Reading a nanobody interface with a SipL SPOCS domain-containing protein

The target is a SipL SPOCS domain-containing protein from a viral metagenome, possibly just one domain of it.

Target sequence: MNKTRKDKKDDLPVIYEPYMKSVLTTKVLLSITEVGKNIKQNLEKVIVSKTEDRCIVEGYIKPESVNILTYSAGKVHNGHIEFHITYECMVCHPVDGMLIECYCKTITKAGIHAEVVDKNKNIPIIVFIARDHHINNHMFDKVVDNSKLVVRVIGVRFELYDPNICVIGTLKNIVL

Starting nanobody: EVQLVESGGGLVQAGGSLRLSCVASGIKLSKFALAWYRQPPGNERDWVATIIYGFTYYADSVKGRFTVSRDNAKNTLYLQMNSLEPEDTATYYCWDDFYLIWGQGTLVTVSS

The predicted pose of the binder on its target:
Amino acid sequence: MNKTRKDKKDDLPVIYEPYMKSVLTTKVLLSITEVGKNIKQNLEKVIVSKTEDRCIVEGYIKPESVNILTYSAGKVHNGHIEFHITYECMVCHPVDGMLIECYCKTITKAGIHAEVVDKNKNIPIIVFIARDHHINNHMFDKVVDNSKLVVRVIGVRFELYDPNICVIGTLKNIVL
Amino acid sequence: EVQLVESGGGLVQAGGSLRLSCVASGIKLSKFALAWYRQPPGNERDWVATIIYGFTYYADSVKGRFTVSRDNAKNTLYLQMNSLEPEDTATYYCWDDFYLIWGQGTLVTVSS
């Protein structure tokens, strides 16, 4: 049973939604002076400071999305108290082959620099579209500042605590 | 005061090597795109190399000979230039794409 190019309509690309809800765990150490009636707030503050608006191993964490679900009883650990935390948050982690929407910010001789912008104006992903990958591509030459683009991910790079995920992509469409 | 300052230029024989530095003051170098450009005598400023989060891109004329890198702890962008040719003679500029600023340039002269 062969797929034809008419079946391409049934295979319409899923436009990337930047975030998935995730449940994650971590350890948090508090000093004895931080253990008290505001313990949940102090734990949440530590998690937010390490995660929101930056990259962790799982990906970029949307600002204002961290919510503690549970936390353990404290364990004494060298003058501090150790807690095991389960929390939820919104995670952005693009993968190779994914289609994403982004906006052209700058066009240089090296290529196109673009940004993925979420509904809250955060920028989880910066995108680079190399001119070297688009030789004799007339669509590439039509891109202007603020063009809305559909890009296929061909490389993903980020490090712990980076402010954004960096994507290398190939241009698939310019959206009106 | 925000500024970029290039250094490491000079006179070198063909086949030789130089390492250029670009140190930022008043800001941290962005994780956004950083680039090297060069302006040969009597010519327009040409793109040389770009670095974004460890991805590197090079003009065809320098591929395999030049390496762009950065050291975030030293707030410095580097250009390692090997196998230099007389055609590489130019004033070299660094560029920070976030602040849209140029350095003042450093002259590289390659003699035959």

The site spans target strands bearing H113, I126, F128, R157, C166 and I168, bordered by charged K109, D132 and D162. Numbering runs sequentially along each chain, without an antibody scheme. All structures and binding effects here are computed, not measured.

Each step alters the best design so far. Swaps are always in the binder, and the residues they touch are the target's.

Binder I52, in CDR2, packs against F128. What does I52V do?

Result: The modelled interaction gets stronger, and the swap is kept. Valine still meets F128, while binder F32 gains V127 and binder K63 loses its salt bridge to D132. The smaller side chain may let its neighbours settle closer.

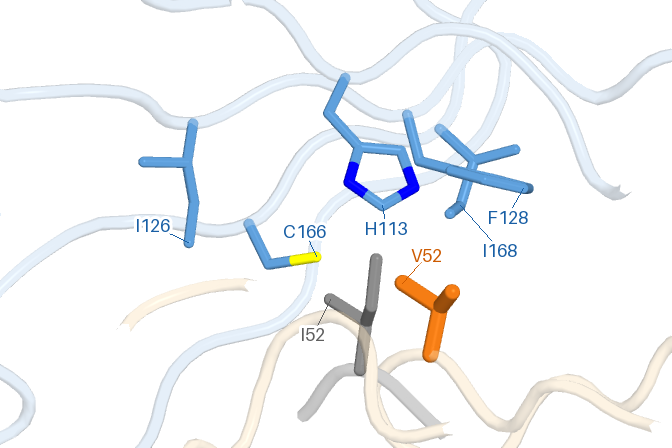
I52V near target F128 and I168, with the old side chain gray, the new one orange and target residues blue. Only one of the repeated predictions is pictured each time, with dashes for its possible hydrogen bonds; a bond that most other predictions lack is treated as absent in the text.

In CDR1, binder F32 contacts H113, I126, V127, F128 and C166. Y53 in CDR2 lies against R157, F158 and C166 and hydrogen-bonds to E159 and D162, while D97 in CDR3 hydrogen-bonds to H113. How does F32R/Y53R/D97S fare?

Result: Predicted binding is greatly reduced, with no reliable placement of the binder. Arginines probably substitute poorly for two well-packed rings.

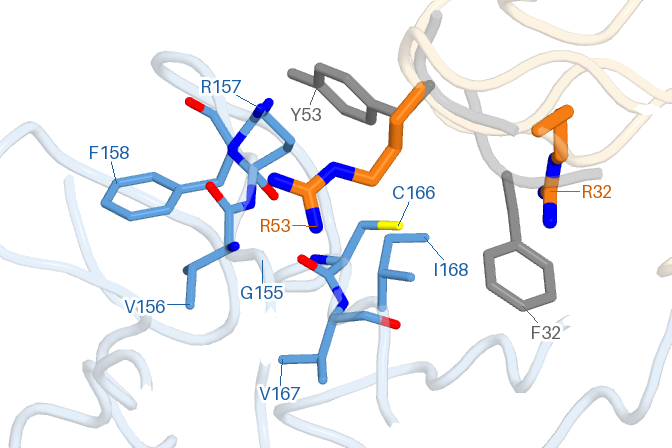
Y53R and F32R overlaid on the earlier pose, near target R157 and C166.

Binder F55, in CDR2, rests on R157 and I168, and D97 bonds to H113. What follows from F55E/D97W?

Result: The pair is predicted to impair binding severely, and the pose becomes uncertain. Lost ring packing at 55 or added bulk at 97 could be responsible.

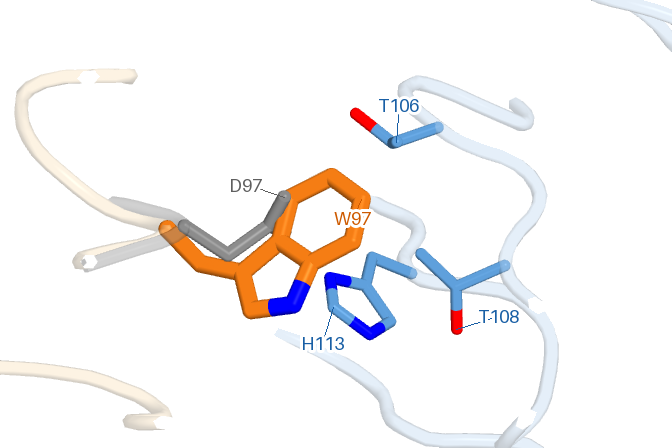
D97W overlaid on the earlier pose, near target T106, T108 and H113.

Binder F32 sits among H113, I126 and their neighbours, and D97 also meets H113. What about F32Y/D97S?

Result: The modelled interaction gets weaker. Y32 only grazes P163, and S97 touches H113 without the hydrogen bond. Either loss could matter.

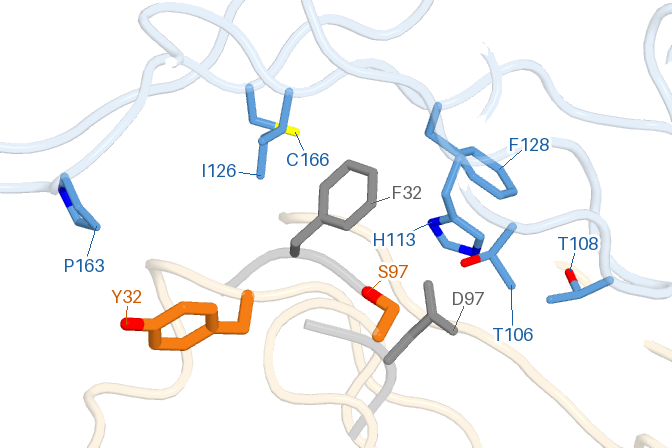
F32Y and D97S near target H113, I126 and P163.

Binder K31, in CDR1, forms salt bridges with E159 and D162. V52 touches F128, and F55 covers R157 and I168. How does K31Y/V52W/F55E compare?

Result: Predicted binding falls sharply, and no dependable pose emerges. The swaps remove charge pairing and a ring, and may overcrowd position 52.

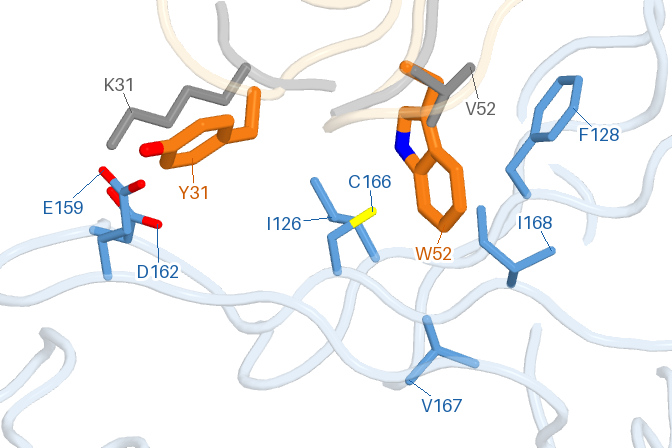
V52W and K31Y overlaid on the earlier pose, near target F128, E159 and D162.

Binder G54, in CDR2, has no lasting contact, F55 lies on R157 and I168, and D97 bonds to H113. What does G54D/F55W/D97E bring?

Result: The trio is predicted to boost binding greatly and is carried forward. D54 forms a salt bridge with R157, and W55 extends its packing to G155 and V156. E97 only brushes T108 and H113, while binder K63 regains D132. An acid and a broader ring plausibly suit arginine's charged tip and long stem, though no swap is tested alone.

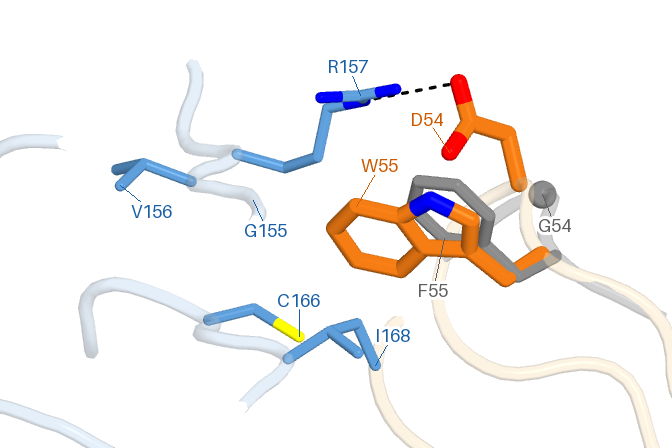
F55W and G54D near target G155, V156, R157 and I168.

Binder V52 touches F128, Y53 bonds to E159 and D162, and F98 in CDR3 leans on I126. What happens with V52R/Y53M/F98V?

Result: The modelled interaction gets much weaker, leaving no trustworthy pose. Arginine may fit badly beside F128, and methionine lacks tyrosine's hydroxyl.

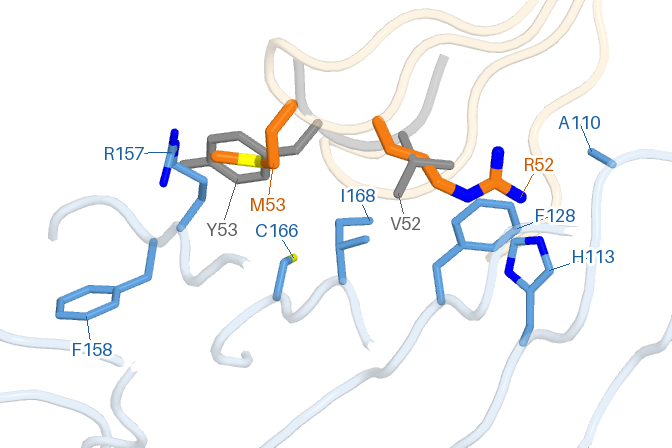
Y53M and V52R near target F128, R157 and C166.

Binder K31 pairs with E159 and D162, F32 contacts H113, I126, V127 and C166, and T50 in CDR2 meets A110. What is the effect of K31R/F32I/T50S?

Result: Predicted binding is strongly reduced. R31 keeps both salt bridges, but I32 reaches only I126 and S50 scarcely meets A110. Thinner packing is the likely cost.

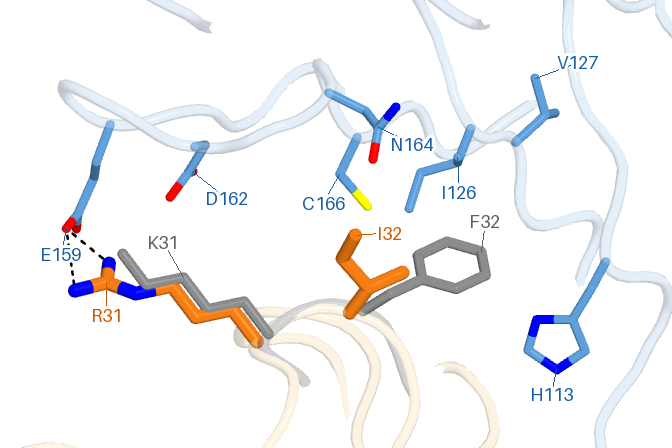
F32I and K31R near target I126, E159 and D162.

Binder K31 and Y53 both engage E159 and D162, and F98 touches I126. How does K31S/Y53W/F98L fare?

Result: These swaps are predicted to diminish binding greatly, and the binder shifts. S31 hardly reaches E159, L98 moves to D162, P163 and C166, and W53 takes the patch binder W55 held. Binder D54 loses R157, so the new packing apparently fails to repay the lost polar contacts.

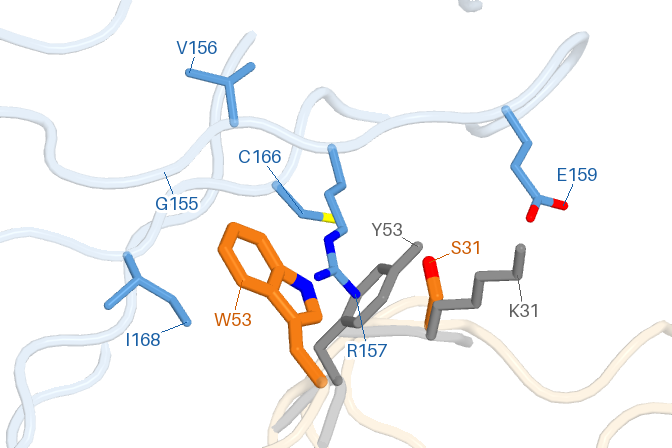
Y53W and K31S near target R157, E159 and I168, with the old binder overlaid on the new pose.

Binder W55 spans G155, V156, R157 and I168, Y57 in CDR2 covers F128 and A130, and E97 brushes T108 and H113. What about W55L/Y57E/E97R?

Result: Predicted binding drops steeply, with no convincing pose. Removing two rings probably strips away too much packing, and the charge reversal may add to the damage.

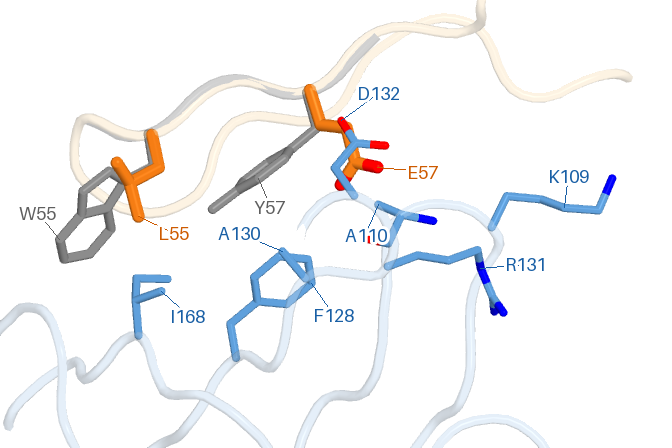
W55L and Y57E overlaid on the earlier pose, near target F128, A130 and I168.

Binder W55 covers the patch around R157, and E97 lightly touches T108 and H113. What does W55E/E97Y do?

Result: The modelled interaction gets far weaker, and the binder cannot be placed reliably. Glutamate could pair with R157, but presumably cannot replace a broad ring.

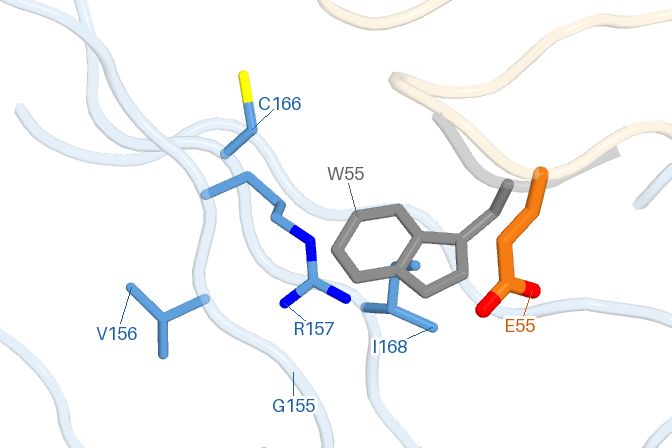
W55E near target G155, R157 and I168.

Binder T50 meets A110, W55 lies over R157 and I168, and E97 skims H113. How does T50Q/W55I/E97D compare?

Result: The set is predicted to impair binding heavily, and no pose is well supported. Earlier designs tolerated D97, which points toward the lost ring or the longer side chain at 50.

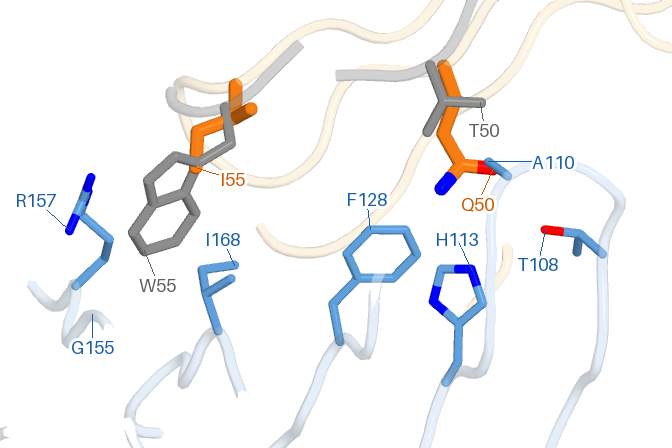
W55I and T50Q near target A110, R157 and I168.

Binder V52 packs against F128, and F98 against I126. What follows from V52E/F98M?

Result: Predicted binding is much reduced. E52 keeps F128 and gains a hydrogen bond to H113, while M98 barely reaches I126. Burying an acid may cost more than that bond returns.

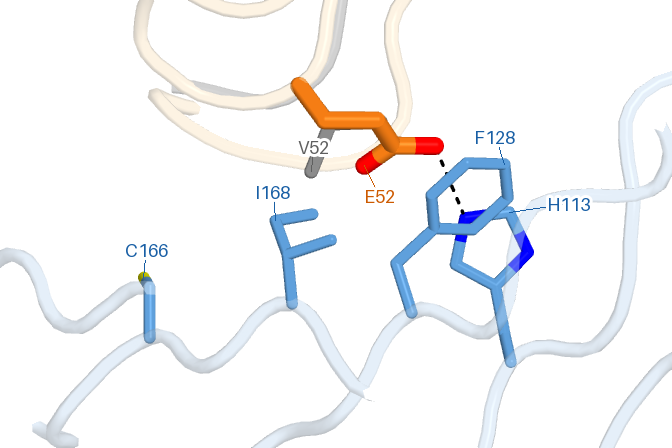
V52E near target H113 and F128.

Binder F32 contacts H113, I126, V127 and C166, while L100 in CDR3 has no consistent partner. What happens with F32Y/L100K?

Result: Predicted binding is improved, and both swaps are kept. Y32 packs against H113, I126, F128 and C166 and hydrogen-bonds to H113 and the V127 backbone. K100 hydrogen-bonds to T106. The added bonds may explain the gain, but tyrosine sat differently alongside D97S, so its fit seems to depend on context.

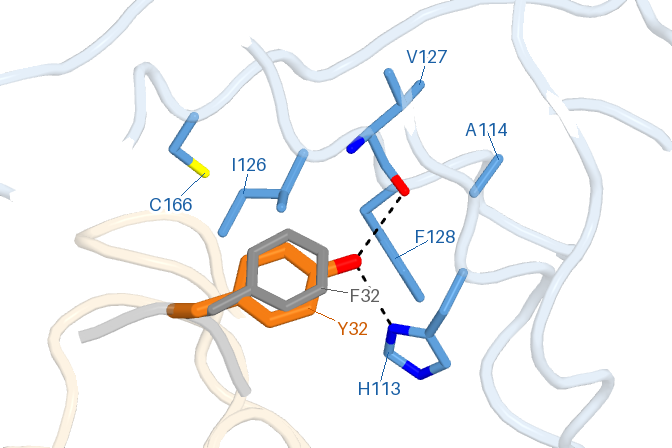
F32Y near target H113, V127 and F128.

Binder F98 rests on I126. What is the effect of F98N?

Result: Predicted binding is essentially unchanged, and the swap is not adopted. N98 makes no lasting contact, suggesting that the ring contributes little.

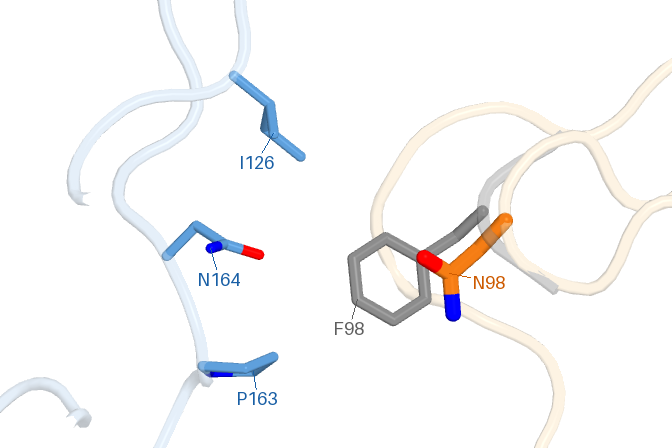
F98N near target I126, P163 and N164.

Binder Y32 bonds to H113 and V127, while Y53 lies along R157, F158, E159 and C166 and bonds to D162. How does Y32H/Y53K fare?

Result: The modelled interaction gets much weaker. K53 touches R157 and C166 and forms a salt bridge with D162, but binder K31 loses that partner and H32 has no stable contact. The new charge pair seemingly cannot offset these losses.

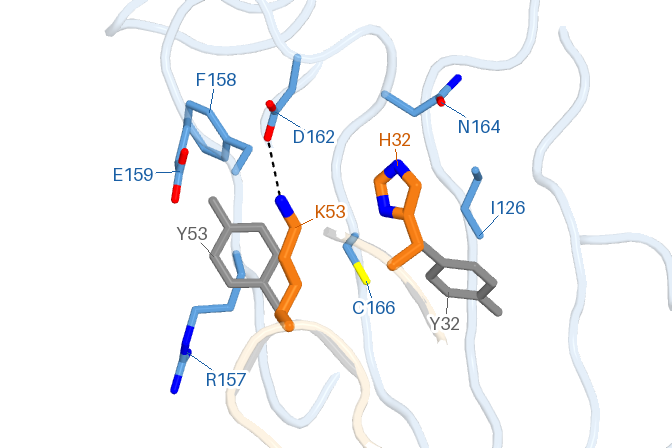
Y53K and Y32H near target I126, R157 and D162.

Binder F98 touches I126. What does F98Y do?

Result: Predicted binding stays about level, so phenylalanine remains. Y98 keeps I126 and adds a hydrogen bond to N164, perhaps too exposed to water to matter.

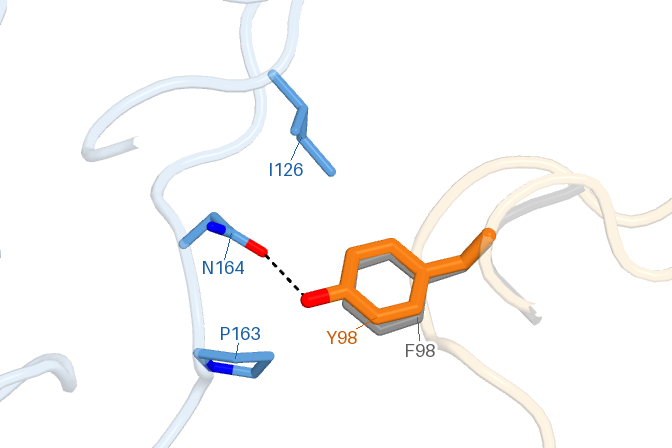
F98Y near target I126 and N164.

Binder Y32 packs around I126 and bonds to H113 and V127, and Y57 covers F128 and A130. What about Y32R/Y57L?

Result: The pair is predicted to diminish binding greatly. L57 retains both contacts, but R32 finds no steady partner and binder D46 loses its salt bridge to K109. Losing the ring at 32 is the likelier cause.

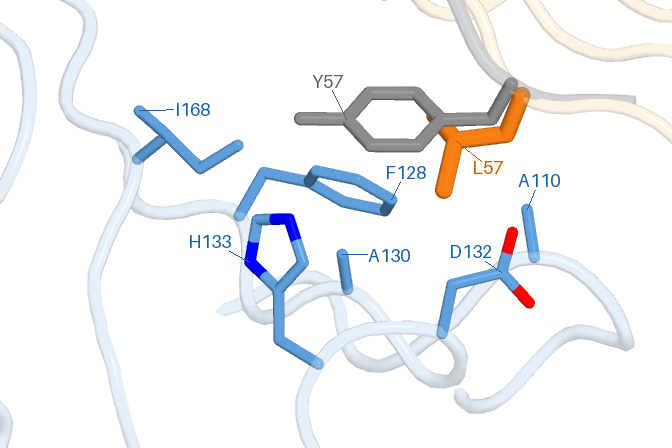
Y57L near target F128 and A130.

The best design overall carries F32Y/I52V/G54D/F55W/D97E/L100K. Its predicted binding is greatly improved over the start, and its modelled interface is confident.

Final nanobody: EVQLVESGGGLVQAGGSLRLSCVASGIKLSKYALAWYRQPPGNERDWVATIVYDWTYYADSVKGRFTVSRDNAKNTLYLQMNSLEPEDTATYYCWDEFYKIWGQGTLVTVSS

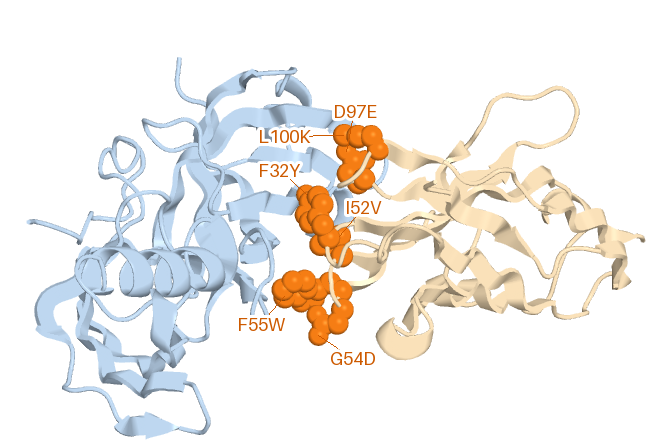
The final complex, with the target pale blue, the binder pale orange and side chains that differ from the start as orange spheres.

The predictions favor a binder with aromatic rings at three positions: tyrosine or phenylalanine at 32 against target H113 and I126, tyrosine at 53 between target R157 and D162, and tryptophan at 55 over target R157 and I168. Small, nonpolar valine suits position 52 beside target F128, which binder Y57 also covers.

Around this core, the favored design pairs binder K31 with E159 and D162, and binder D54 with R157, while binder E97 and K100 hydrogen-bond to T106. Framework D46, W47 and K63 add contacts with target K109, A110 and D132. Position 98 appears tolerant.

The predictions argue against removing the rings at 32, 53 or 55, enlarging 53, or putting bulk or charge at 52. Those warnings come from combined swaps, so each position's share remains an inference.